The target was the 5'-nucleotidase SurE from a Rhodospirillaceae bacterium.

Target sequence: MHKMPSTEFKRLERVLVTNDDGIDAPGLSIAEGVAGCIANEVWTVAPHSDCSGGSRQINLHKPLRIIRHGKNRYSVTGSPADCVMVGVGEVLKDKKIDLVVSGVNAGVNIGGDVGFSGTVGAAMTANVLGLPGVALSQAWKKRDNIPWETSKEWLPGILKILIGNQNWPWGFVPNINVPAVSSGEVKGISVSQQGQTTRVSPLIEKRTDLRQQEYMWLYLSKDHGQPDNDEDISVLRSNRVSVTFLTRNITDQGITKELSSLFAK

Starting nanobody, numbered sequentially along the chain: DVQLVESGGGLVQAGGSLRLSCAASGFTSDYYQDYWGRQAPGKGREWVSGITWIGGRTYYADSVKGRFTISRDNAKNTLYLQMNNLKPEDTALYYCAREEFLPPNRIYWGQGTQVTVSS

The predicted pose of the binder on its target:
Amino acid sequence: MHKMPSTEFKRLERVLVTNDDGIDAPGLSIAEGVAGCIANEVWTVAPHSDCSGGSRQINLHKPLRIIRHGKNRYSVTGSPADCVMVGVGEVLKDKKIDLVVSGVNAGVNIGGDVGFSGTVGAAMTANVLGLPGVALSQAWKKRDNIPWETSKEWLPGILKILIGNQNWPWGFVPNINVPAVSSGEVKGISVSQQGQTTRVSPLIEKRTDLRQQEYMWLYLSKDHGQPDNDEDISVLRSNRVSVTFLTRNITDQGITKELSSLFAK
Amino acid sequence: DVQLVESGGGLVQAGGSLRLSCAASGFTSDYYQDYWGRQAPGKGREWVSGITWIGGRTYYADSVKGRFTISRDNAKNTLYLQMNNLKPEDTALYYCAREEFLPPNRIYWGQGTQVTVSS
């Protein structure tokens, strides 16, 4: 049933795909496929290895290397943000990029995690460079059974809706989190707030190696409390796709206005 | 109970105009794109024009750009195609379609209305 092209929606010319999880991550292939549903050309520039927790880190004091993995497919020895910089500044320097897609991350990027997210960080880096960016993440319950088909089936339509909106090209960053259920179990899409209710605590597990030297593992413990219904985590718990619209301007406009005269005189 | 019904086809001389209508009923999804396609005798289906429900963006095939105008009356749930400066090569069965953007990503088709452009 594809006699009529799915391109009746005007396709983007070129999408740059990156991620946090690295060039070999399964979610990257999903993002490439999703981008292929909305664009004529898909180019991938992704970290050579997993860069989880690096946020918007960029490497200004180390050399970066580009490794070619195939036509339009590259890795960089750097962070997700480095991949966007190198993708825009070198790999595609003579070509217009319409959108940067970061994902699909294995795991959510919601609430307080947004600040640590390389997935979100790459999309924000596109914004710094004057390009639209979007962050995509797939929730899971079991690490060995991530429901990638849910992202594959839901994300193309969500992106078409967002791109078709009168706010295109975006000055904000959509942060999209797909719930940890099968495609048929998704109940819809909700616009959400970046959650603030979850409390995060560090857990340190100390161990001793065979040479009697101490080392430790860092884990993050989370207490979700009673989040409001419009928070990203509550949307996900309702088996709905969470769409949070982020801005790179982190000025608190309310307090800035309230305290604008604090240092006058 | 979902239905798309086209009307407004007919015979017209080259250079003439027609306005096609497509009445939609029974749909429950809010996220879709409507479009017109056509099928000329002995040929495959060809995309003609589309309009998104959200944002109202319109798109046209190069062969009809500047001559055809797609529009939608949301109150009547009716899609229109205004066809001006018709040419013999525009002769085809014209049908409307609705593509839902969200899973299961269904595409619904009307039965079509015949447009014949005489030289």

All structures and binding effects described here were computed, and none were measured.

## Candidate 1: F101L

The mutation F101L replaced an aromatic residue in CDR3 of the starting nanobody, which had no reliable pose from which to read contacts. It was predicted to improve binding. The nanobody now adopted a defined position, with L101 against the helical target residue I161, suggesting that leucine fitted this surface better than a bulkier ring. This candidate became the parent sequence.

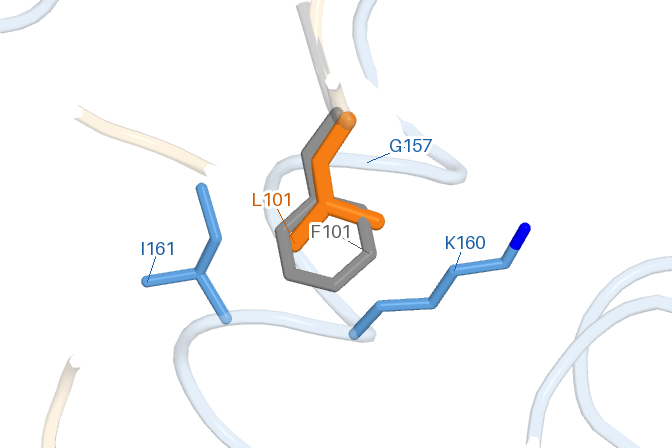
F101L, with the old side chain in gray, the new one in orange, and target residues G157, K160 and I161 in blue. Dashes in these pictures mark polar contacts in a single prediction; the text goes by what most predictions agree on, which may be fewer bonds.

## Candidate 2: L102F and P103F

L102F and P103F altered the next two CDR3 residues. L102 had rested against target W154, I161 and I189, and P103 against target E153 and W154. The pair was predicted to impair binding severely and was not kept. No dependable pose remained. Two phenyl rings may have crowded this largely hydrophobic patch, or losing proline may have loosened the loop.

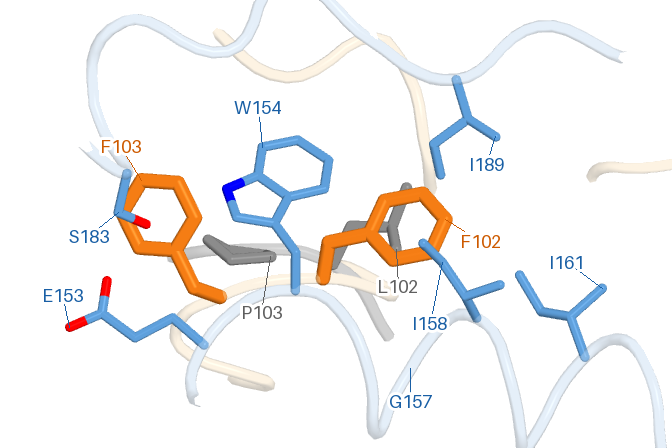
L102F and P103F with target residues including E153, W154, I161 and I189.

## Candidate 3: Q33E

In CDR1, Q33E placed a negative charge on a residue that had lain against target F9. Predicted binding was essentially unchanged, and the parent sequence was retained. E33 made no persistent contact, and binder T52 also lost its contact with F9, which suggested that neither interaction contributed much.

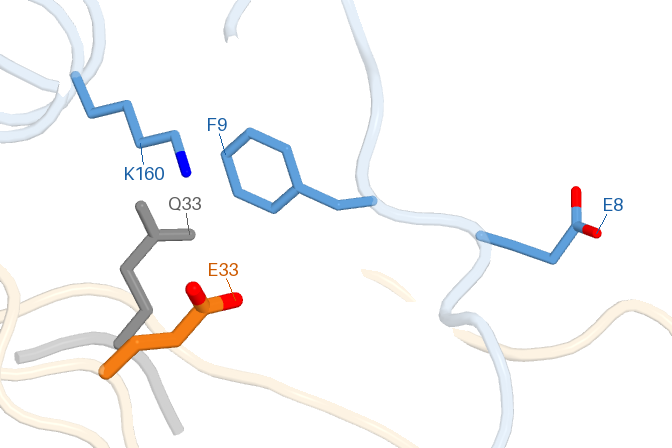
Q33E with target residues E8, F9 and K160.

## Candidate 4: S29F and L101F

S29F changed a CDR1 residue with no stable target partner, while L101F restored phenylalanine where leucine had met target I161. Together they were predicted to impair binding, and both were dropped. Like the starting design, this candidate could not be placed reliably. The reversion was the likely cause, given candidate 1, although S29F was not tested alone.

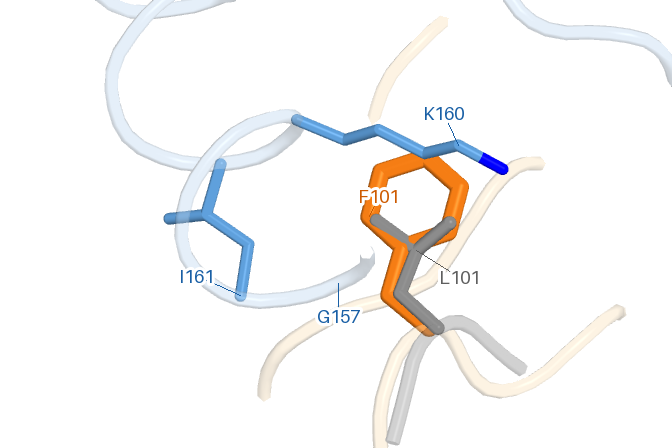
L101F with target residues G157, K160 and I161.

## Candidate 5: G55Q and P103K

This candidate combined G55Q in CDR2, where glycine had grazed target G164 and Q166, with P103K, where proline had contacted target E153 and W154. The combination was predicted to impair binding greatly, so the parent sequence stood. No credible complex emerged. Glycine permits unusual backbone angles and proline restricts the backbone, so either replacement could have reshaped a binding loop.

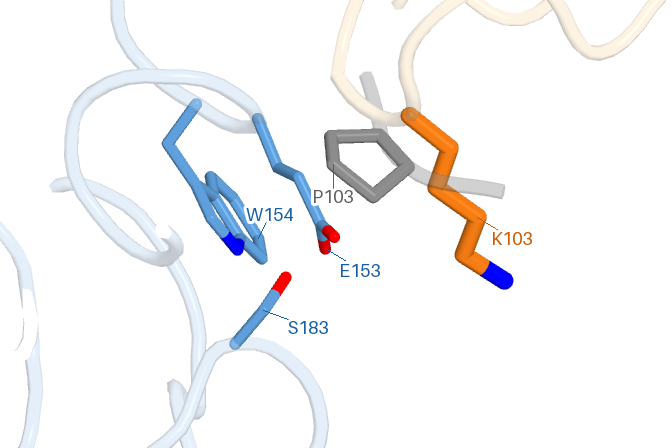
P103K with target residues E153, W154 and S183.

## Candidate 6: Q33R and G50A

Q33R and G50A enlarged two residues beside target F9, which Q33 had contacted and G50, in CDR2, had only brushed. These mutations were predicted to impair binding and were set aside. The pose became uncertain. Arginine may have been too long for the site or repelled by nearby target K160, but an effect of the alanine could not be excluded.

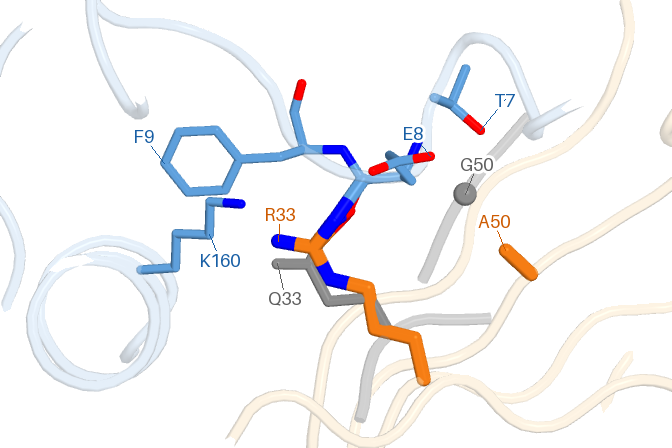
Q33R and G50A with target residues T7, E8, F9 and K160.

## Candidate 7: I107L

I107L moved the side-chain branch of a CDR3 residue that had no lasting contact with the target. It made little difference to predicted binding, and the parent sequence kept isoleucine. L107 did reach M4 in the target's N-terminal loop, but a contact with this presumably flexible segment appeared to add little.

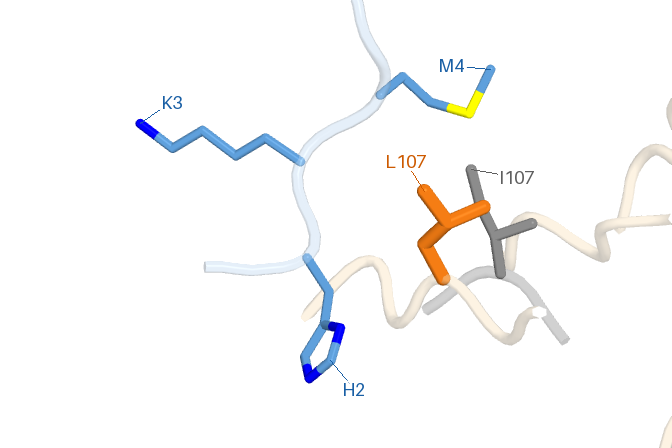
I107L with target residues H2, K3 and M4.

## Candidate 8: Q33D and L101F

Q33D introduced a short acidic side chain where glutamine had touched target F9, and L101F replaced the leucine lying on target I161. The two were predicted to impair binding, and neither was carried forward. Once again, a sequence with F101 lacked a trustworthy pose. Since an acid at position 33 had been tolerated in candidate 3, the phenylalanine was the more plausible cause.

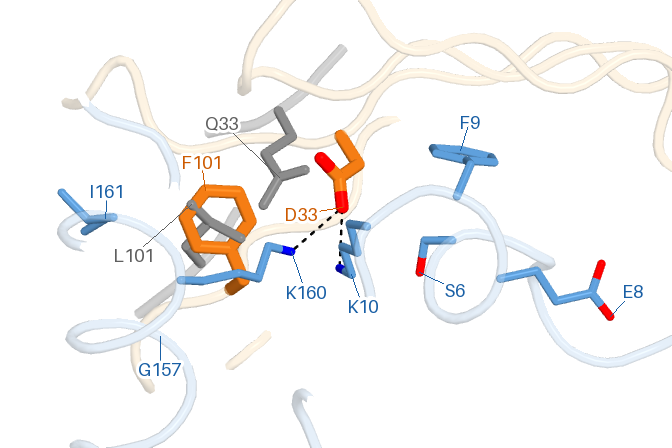
L101F and Q33D with target residues including E8, F9, K160 and I161.

## Candidate 9: I54F and L102F

I54F changed a CDR2 residue that had skimmed target G164 and N165, and L102F changed the leucine seated among target W154, I161 and I189. Binding was predicted to be strongly impaired, leaving the parent sequence in place. No contacts could be assigned with confidence. The similar result for candidate 2 pointed toward the shared L102F, whose ring may not have fitted the leucine's site.

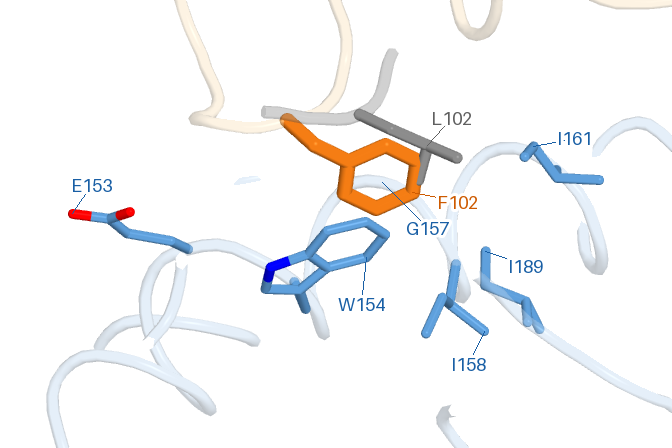
L102F with target residues including W154, G157, I161 and I189.

## Candidate 10: G50F and I54W

G50F and I54W added aromatic bulk to CDR2, where G50 had lightly touched target F9, and I54 target G164 and N165. The predicted effect on binding was negligible, and the pair was not adopted. F50 lay against F9, while W54 contacted target G164, N165 and Q166 and hydrogen-bonded to the G164 backbone. Binder W47 gained a contact with target P5, and Q33 lost its contact with F9. The added contacts did not explain the flat result.

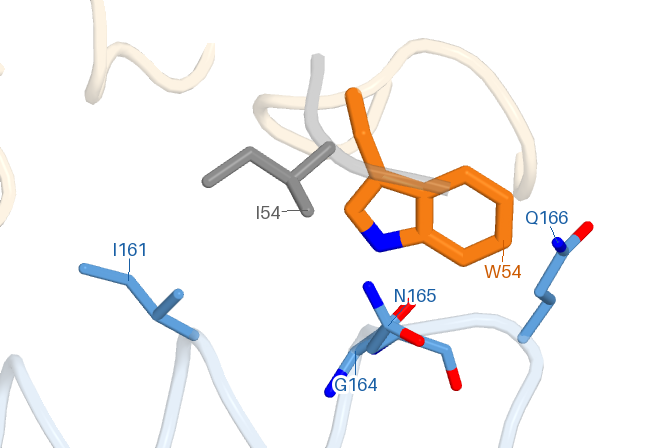
I54W with target residues I161, G164, N165 and Q166.

## Candidate 11: Y35H and R57N

Y35H altered a CDR1 tyrosine that had leaned on target F9. R57N shortened a CDR2 arginine that had contacted target G164 and hydrogen-bonded to the backbone of target W168. Predicted binding stayed about level, and the parent sequence was unchanged. H35 touched target M4 and F9, and N57 hydrogen-bonded to the G164 backbone. These interactions may have offset the losses, which included the contacts of binder T52 with F9 and binder Y95 with M4.

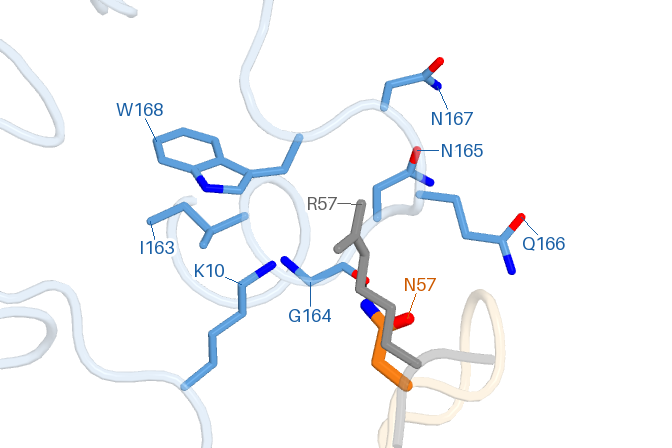
R57N with target residues including G164, N165, Q166 and W168.

## Candidate 12: Q33N

Q33N shortened the amide side chain next to target F9 by one carbon. It was predicted neither to improve nor to impair binding appreciably, and was not retained. N33 still reached F9, as might be expected of a conservative mutation. Binder R57 and Y95 no longer rested against target G164 and M4, respectively, at no evident cost.

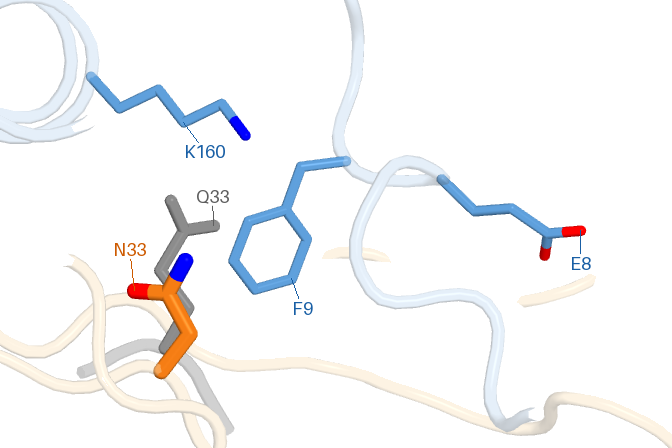
Q33N with target residues E8, F9 and K160.

## Candidate 13: Y31V and R57Q

Y31V removed a CDR1 ring from target I161, and R57Q replaced the arginine that had engaged target G164 and the W168 backbone. This pairing was predicted to impair binding and was discarded. The nanobody had no well-defined placement. Because arginine had been replaceable in candidate 11, reduced coverage of I161 by the smaller valine seemed the likelier explanation, though glutamine need not behave like asparagine.

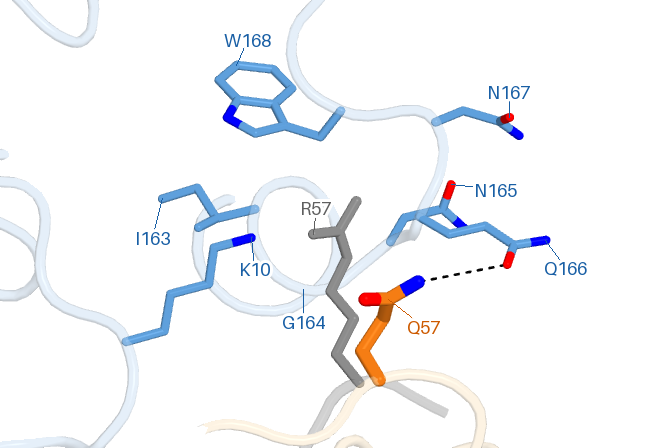
R57Q with target residues including K10, G164 and W168.

## Candidate 14: Y59R and L102I

Y59R changed a CDR2 tyrosine that had lain against target F9 and K10, while L102I reshaped the side chain contacting target W154, I161 and I189. A large impairment of binding was predicted, and the parent sequence was kept. The modelled pose was unreliable. Arginine may have been repelled by K10, or the β-branched isoleucine may have fitted the hydrophobic patch poorly.

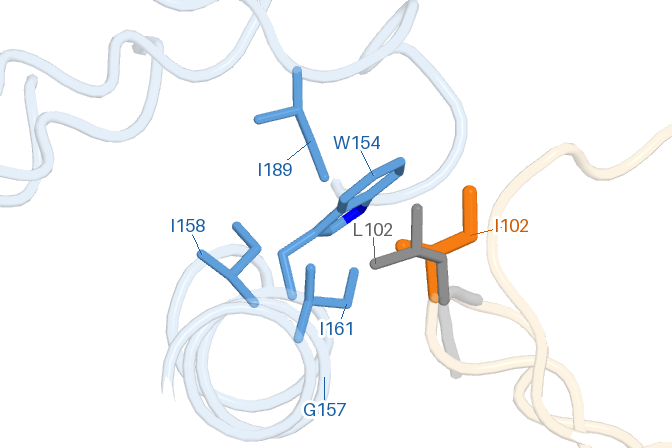
L102I with target residues W154, G157, I158, I161 and I189.

## Candidate 15: W53S and I107Y

W53S in CDR2 and I107Y in CDR3 replaced two residues that had made no consistent target contact. They were predicted to improve binding, and this candidate became the parent sequence. S53 remained unengaged, whereas Y107 lay against target M4 and P5. The pose shifted: binder Q33 hydrogen-bonded to target R11, Y59 exchanged target K10 for R11, and both Q33 and T52 left target F9. The gain could have come from the broader tyrosine surface, or from the nanobody settling differently without the tryptophan.

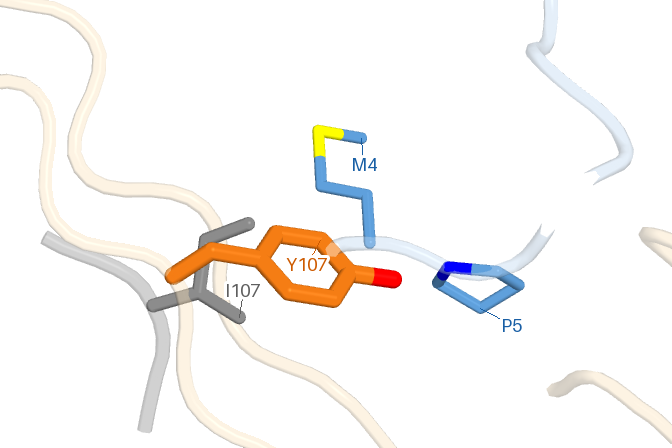
I107Y with target residues M4 and P5.

## Candidate 16: Q33Y and Y107L

Q33Y replaced the glutamine bonded to target R11, and Y107L replaced the tyrosine resting on target M4 and P5. Relative to the new parent sequence, the mutations were predicted to improve binding, and both were kept. Y33 lay against target E8 and F9 and hydrogen-bonded to the E8 backbone, while L107 contacted target S6. Binder Y35 gained a contact with E8, and T52 with target G164. Binder W47 and Y59 left F9, and Y59 returned from R11 to target K10. Tyrosine at position 33 plausibly suited this loop by offering both a ring and a hydrogen bond, but its effect was not isolated.

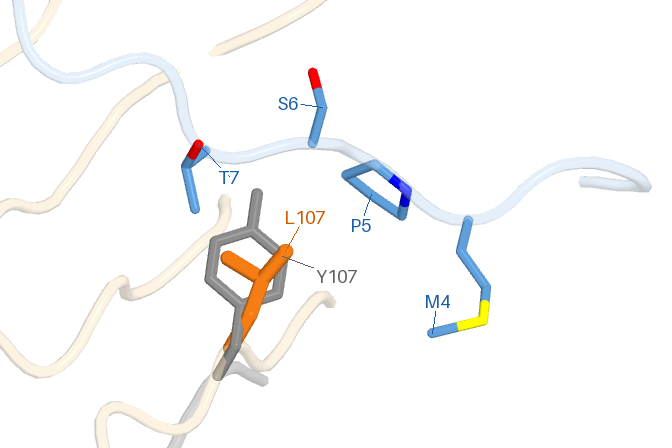
Y107L with target residues M4, P5, S6 and T7.

## The resulting design

Candidate 16 was the best design overall. It carried Q33Y, W53S, F101L and I107L, which together were predicted to improve binding greatly over the starting design. Its interface was modelled with moderate confidence.

Final sequence: DVQLVESGGGLVQAGGSLRLSCAASGFTSDYYYDYWGRQAPGKGREWVSGITSIGGRTYYADSVKGRFTISRDNAKNTLYLQMNNLKPEDTALYYCAREELLPPNRLYWGQGTQVTVSS

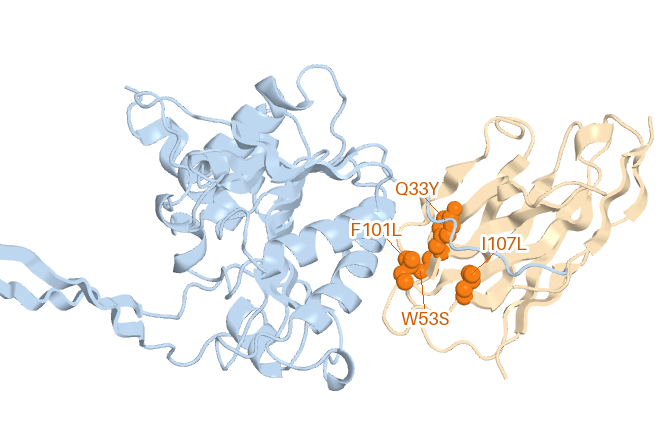
The final complex, with the target in pale blue, the binder in pale orange, and side chains that differ from the start as orange spheres.

## What the predictions favored

The predictions favored hydrophobic side chains of closely matched shape on the helical target surface around W154 and I161, which was covered by binder Y31, L101, L102 and P103. The preference for leucine over phenylalanine at 101 was the only gain traced to a single mutation. Every candidate that altered L102 or P103 fared far worse, which argued for keeping leucine and proline there, although each carried two mutations.

Along the target's N-terminal loop, the favored design used Y33 and Y35 for both packing and backbone hydrogen bonds, supported by Y59, L107 and the framework residues R45, W47 and W109. Binder E99, never varied, linked the two regions through a hydrogen bond to the target E8 backbone and a salt bridge with target K160. The target loop around N165 to W168 was met by hydrogen bonds from binder T52, G55 and R57, with a small serine at the non-contacting position 53.

The predictions weighed against phenylalanine at 101 and, less certainly because the mutations were paired, against arginine at 33 or 59, valine at 31 and glutamine at 55. Extra aromatic bulk at 50 and 54 added contacts without improving predicted binding, suggesting that fit mattered more on this target than the amount of contact.